The starting design is a 64-residue minibinder, two helices joined by a loop, set against an exonuclease domain-containing protein from Sphingomonadaceae. Its structures and binding outcomes are all computer predictions, not measurements.

Target: MNMIQNQPKLEEIARRLDREEAYRVLRAVPNRFSHMPEDGVPPDGRCIAILDTETSGLNVQADKLIELAIMLVWVDGDGEVTGHMGPVSWLQDPGVELEPEITLITGLANHHLAHKQIDDAAAFGFLDRADLLVAQNAKFDLAWIEQRYPGLKGKAWACSCSEIDWLKLGYEGRS

Starting design: SLEELKREETEALVEEFEEALEEVLEEHRRAGGPGNPEAMEERLAKVIQLAFDLLKEVKEVNRM

The binder's second helix lies across target strands bearing I50, A69 and M71, and ends near the target's acidic D52, E54 and E67. Its first helix runs past target F33, H84 and V81. Each mutant is made from the best design so far, the incumbent, and compared with it.

The first mutant has L to E at position 54 and K to R at position 59. Binder L54 rests on target M71 and P87, while K59 forms salt bridges with the acidic cluster. The calculations indicate that the pair disfavors complex formation. Both new side chains keep these partners, but a carboxylate probably suits the nonpolar patch poorly.

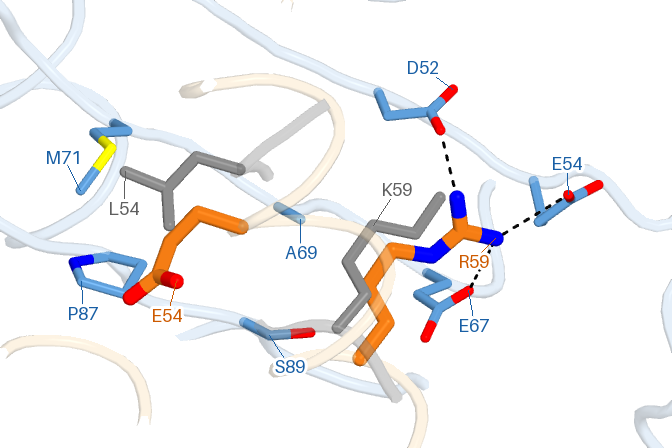
Positions 54 (L to E) and 59 (K to R) near target M71, P87 and E67, with old side chains gray, new ones orange and target residues blue. Here and below, any dashes link polar atoms that lie close in one sampled model; a bond that most other predictions lack is treated as absent in the text.

Next come H to F at position 28, which has no steady contact, and A to S at position 51, against target I50. Predicted affinity falls sharply. The pose shifts, and binder F28 meets target M71, V73 and V81. A hydroxyl beside I50 may be unwelcome, though either replacement could be responsible.

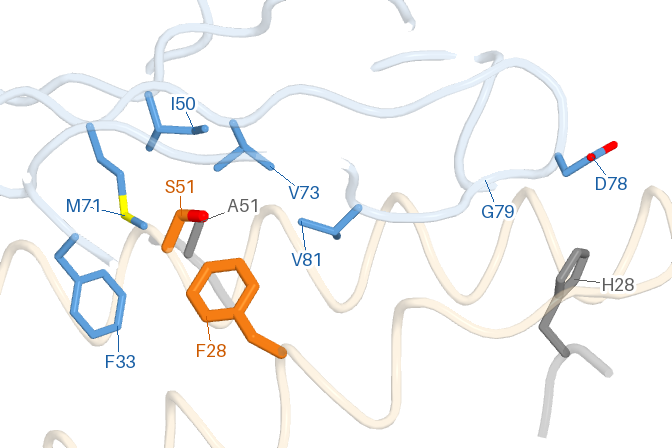
H to F at position 28 and A to S at position 51, with target I50, M71 and V81.

Another mutant combines E to P at position 18, which hydrogen bonds to target H84, with Q to V at position 49, which grazes target Q136. The model scores it as a large regression. Neither new residue holds a contact, and the binder moves. Proline removes the hydrogen bond and probably distorts the helix.

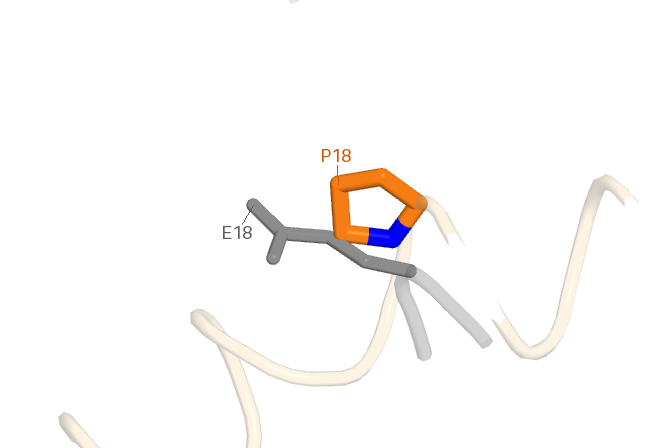
E to P at position 18, with the old binder laid onto the new pose and no target residue close enough to draw.

L to Y at position 25, on target V81, accompanies F to E at position 52, which touches target I50, V134, A135, Q136 and S160. The computed effect on binding is neutral. Binder Y25 hydrogen bonds to the V81 backbone, while E52 keeps I50 and bonds to S160. These polar contacts may offset the lost aromatic packing.

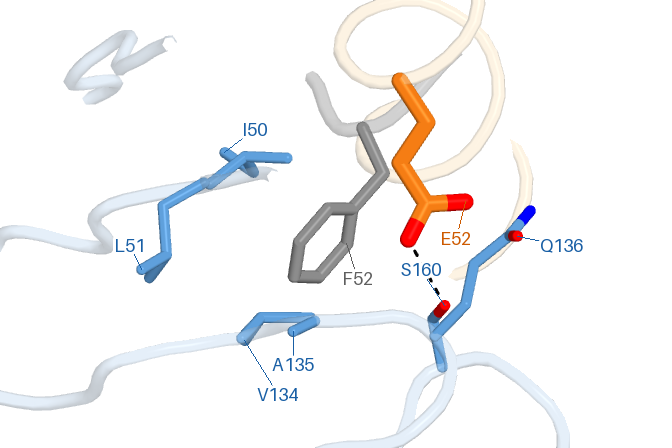
F to E at position 52, with target I50, V134 and S160.

S to D at position 1, away from the interface, is paired with K to Y at position 59, facing the acidic cluster. This mutant is predicted to bind far more weakly. The model cannot place it reliably, so contacts offer no explanation, although losing the positive charge is a plausible cause.

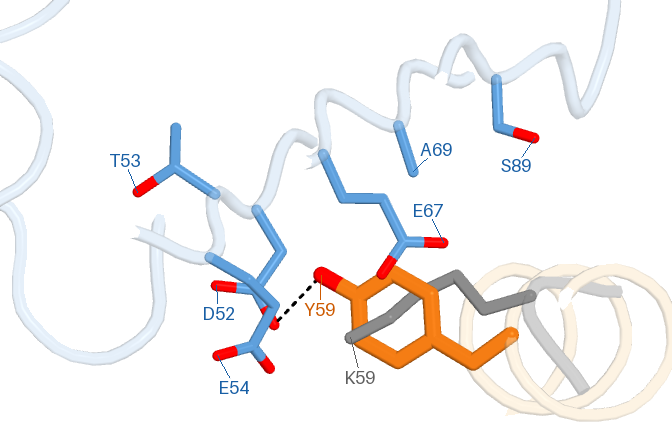
K to Y at position 59, with target D52, E54 and E67.

E to Q at position 4, which has no steady contact, joins F to L at position 52, in the patch around target I50 and V134. The variant ranks level with the incumbent for predicted binding. Leucine retains only I50, while binder K56 gains a hydrogen bond to target Q136. The ring appears dispensable.

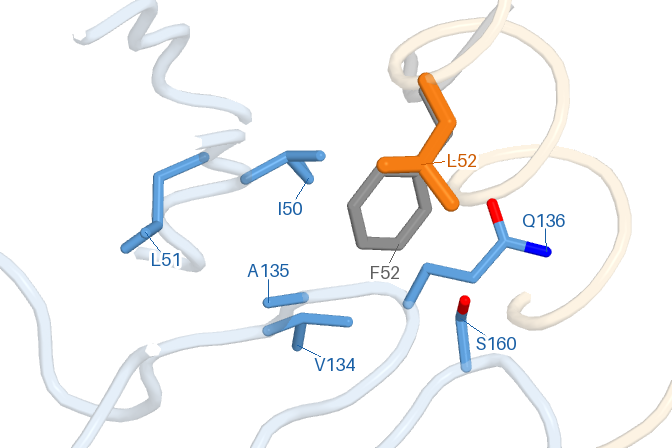
F to L at position 52, with target I50, V134 and Q136.

E to K at position 18 and L to A at position 54 alter the partners of target H84 and of M71 and P87, respectively. In the calculations, they strongly disfavor the complex. Lysine touches H84 without a hydrogen bond, and alanine no longer reaches M71. Either loss could matter.

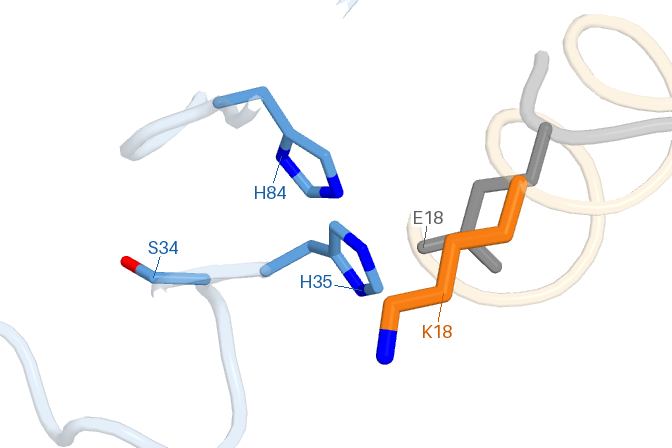
E to K at position 18, with target H84.

L to I at position 54, on target M71 and P87, comes with R to A at position 63. The arginine pairs with target E67, hydrogen bonds to the T106 backbone and lies against L108. Modelled affinity drops steeply. Isoleucine keeps its partners, but alanine offers only a backbone bond to target H112, and binder K59 also loses its bridge to E67. Leaving that acid unpaired is probably costly.

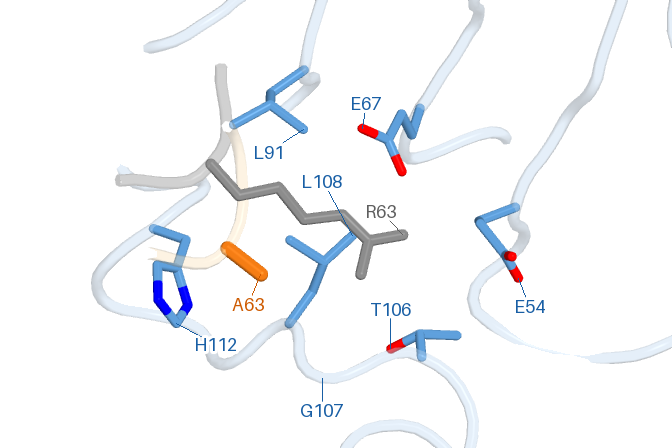
R to A at position 63, with target E67, T106 and H112.

E to P at position 11 and V to L at position 14 change neighbors of target F33, the valine also touching P87. The predicted result is a step back. Both positions lose F33, though leucine keeps P87, and proline may unsettle the first helix.

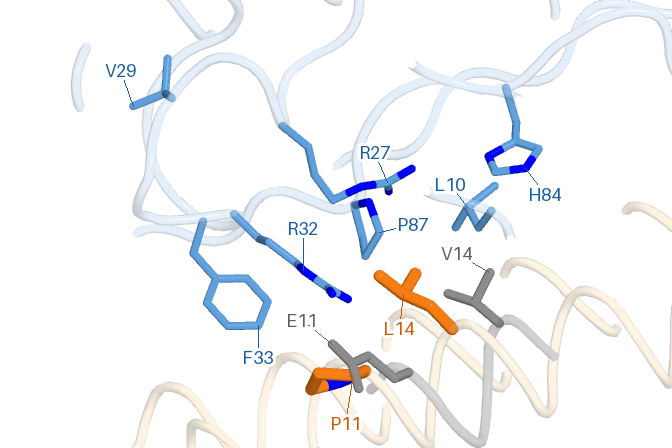
E to P at position 11 and V to L at position 14, with target F33 and P87.

E to K at position 18, beside target H84, is now combined with V to T at position 47, on target V81. The computed effect is very unfavorable for binding. Both residues keep their neighbors, but the pose shifts and the H84 hydrogen bond disappears. That loss is common to all the position 18 mutants, which suggests the glutamate matters.

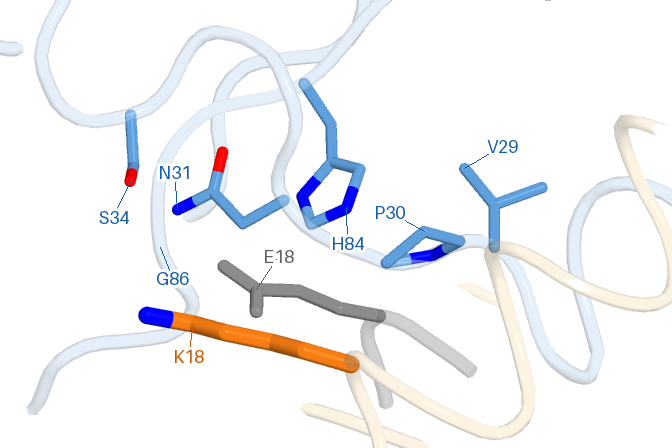
E to K at position 18 with target H84 and S34, the old binder laid onto the new pose.

T to P at position 10 and E to F at position 11 again change residues lying against target F33. This binder is expected to bind much more weakly. Its P10 makes no steady contact, and its F11 meets target V29 instead. A proline within the helix is again a likely liability.

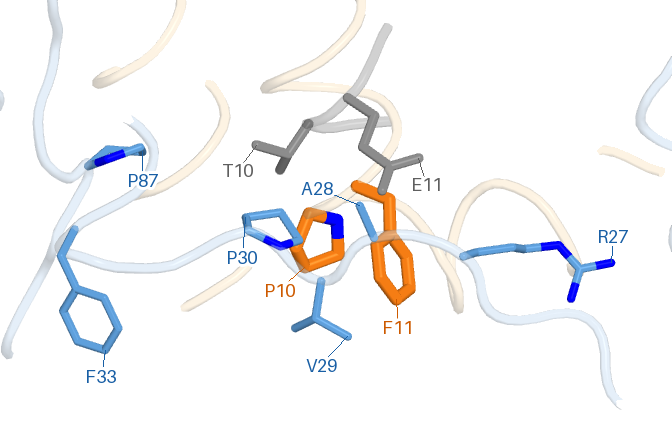
T to P at position 10 and E to F at position 11, with target V29 and F33.

Q to N at position 49, at the edge of target Q136, accompanies L to F at position 55, nestled among target I50, L51, A69, I70 and M71. The variant ranks far below the incumbent in predicted binding. Asparagine makes no steady contact. The ring also reaches target D52 and P87, but the pose shifts and binder N62 loses its backbone bond to target S89, suggesting overcrowding.

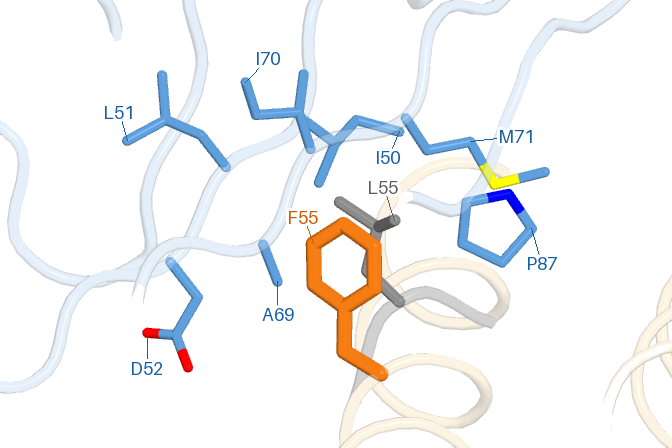
L to F at position 55, with target I50, A69 and M71.

L to Q at position 25, on target V81, is combined with F to L at position 52, over target I50 and V134. The calculations indicate that this favors complex formation, and the mutant becomes the incumbent. Binder Q25 hydrogen bonds to target E80, and K56 again bonds to Q136. Since leucine 52 appeared earlier in a neutral mutant, glutamine is the likelier source of the gain, its amide suiting this polar loop.

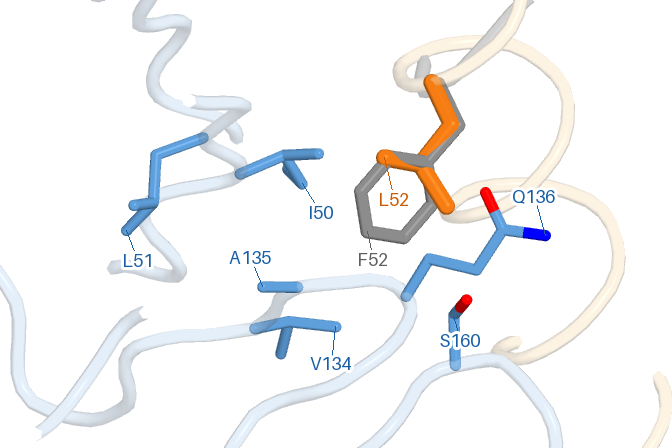
F to L at position 52, with target I50, Q136 and S160.

L to Y at position 21, also on target V81, joins R to V at position 63, the partner of target E67. Predicted affinity decreases greatly. Tyrosine adds a contact with target H84, and valine touches L108 and H112. As with alanine at 63, however, both that position and binder K59 lose their bridges to E67, pointing again to the arginine.

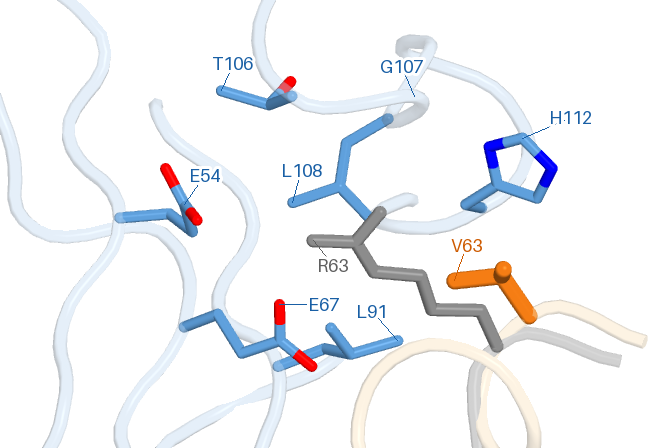
R to V at position 63, with target E67, L108 and H112.

H to F at position 28, still without a steady contact, is paired with R to M at position 43, which in the incumbent only brushes target D78. The model scores an improvement, and both replacements are carried forward. Binder F28 lies on target D78 and G79, and M43 on G79. Binder Q25 now bonds to the G79 backbone, and the backbone of P34 to that of target R174. The nonpolar pair probably fits snugly over the glycine, though their shares cannot be separated. The earlier setback with F28 may therefore reflect serine 51 or the different background.

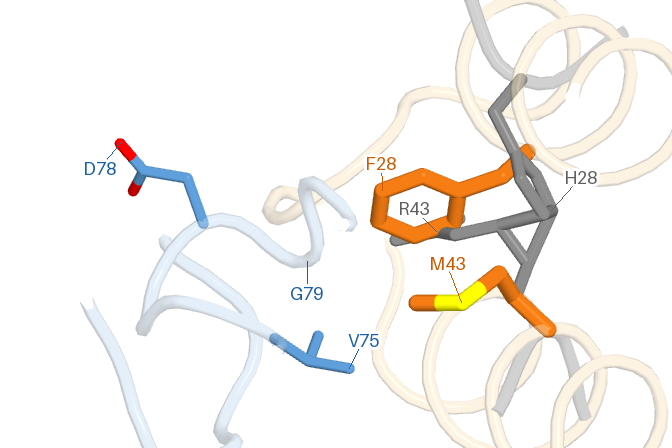
H to F at position 28 and R to M at position 43, with target V75, D78 and G79.

I to V at position 48, against target V134 and W166, comes with L to V at position 55, in the pocket around target I50. The computed effect on binding is neutral, so the incumbent stays. Binder V48 keeps its partners, V55 retains target I50, A69 and M71, and K56 gains a salt bridge to target D52. The pocket seems to accept a smaller aliphatic group more readily than a ring.

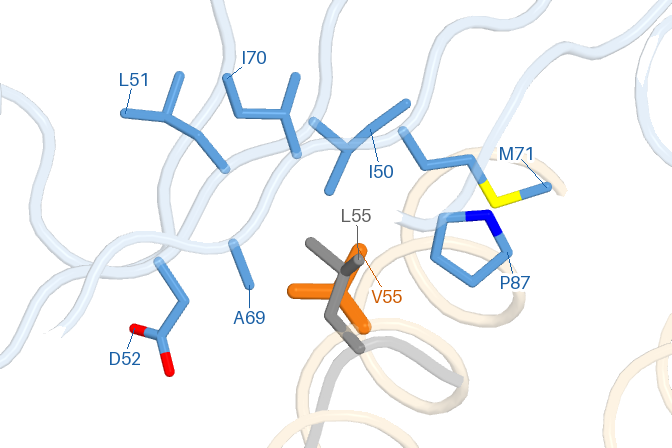
L to V at position 55, with target I50, A69 and M71.

Q to F at position 25 and P to W at position 34 alter residues bonded to the target backbone, the former at G79 and V81, the latter at R174. This mutant is predicted to bind more weakly. Tryptophan hydrogen bonds to target D78, but those backbone bonds vanish, as does the bridge from binder R29 to target E80. Added bulk apparently does not repay these losses.

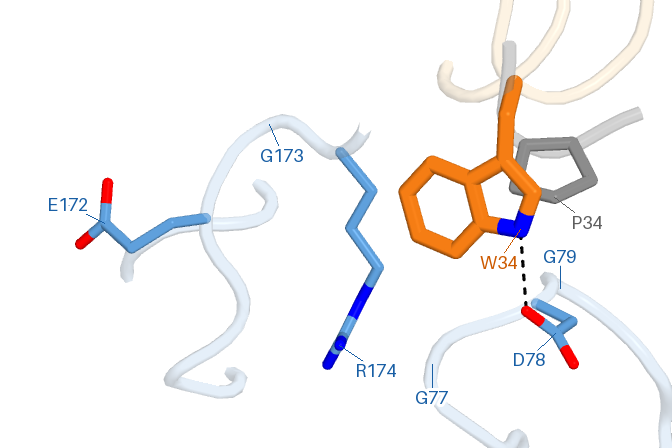
P to W at position 34, with target G77, D78 and R174.

E to D at position 11, in glancing contact with target R32 and F33, accompanies P to E at position 34, beside target D78 and R174. The variant ranks about equal to the incumbent for predicted binding and is not kept. Aspartate makes no steady contact. Glutamate brings a like charge near D78 but preserves the backbone bond to R174, which may matter more.

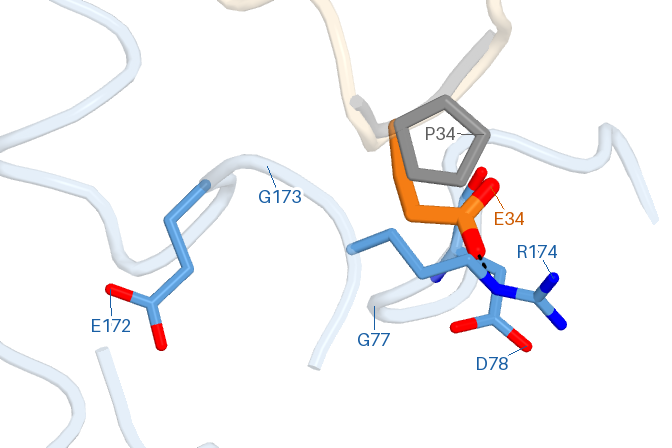
P to E at position 34, with target D78 and R174.

The best design thus carries L to Q at position 25, H to F at position 28, R to M at position 43 and F to L at position 52. Its predicted binding is far better than the starting design's, and its interface is modelled with confidence.

Final design: SLEELKREETEALVEEFEEALEEVQEEFRRAGGPGNPEAMEEMLAKVIQLALDLLKEVKEVNRM

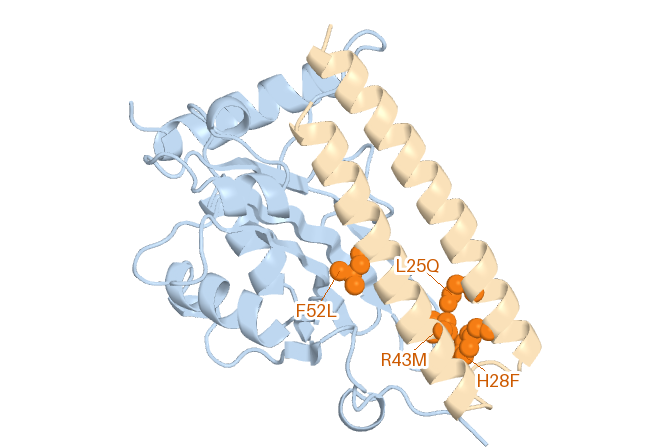
The final complex, with the target pale blue, the binder pale orange and the side chains that differ from the start as orange spheres.

Although paired replacements leave individual roles uncertain, the predictions favor a binder with a compact nonpolar center: alanine at 51, leucine at 54, and leucine or valine at 55, over target I50, A69, M71 and P87. Position 52 needs no ring. The target's acidic cluster is best met by lysine at 59 and arginine at 63, and its H84 by glutamate at 18. Along the target's D78 to V81 loop, the predictions favor glutamine at 25 with phenylalanine at 28 and methionine at 43, plus a binder loop that keeps its backbone bond to target R174. They argue against proline within the first helix, a ring at 55, polar side chains at 51 or 54, and loss of the positive charges facing target E67.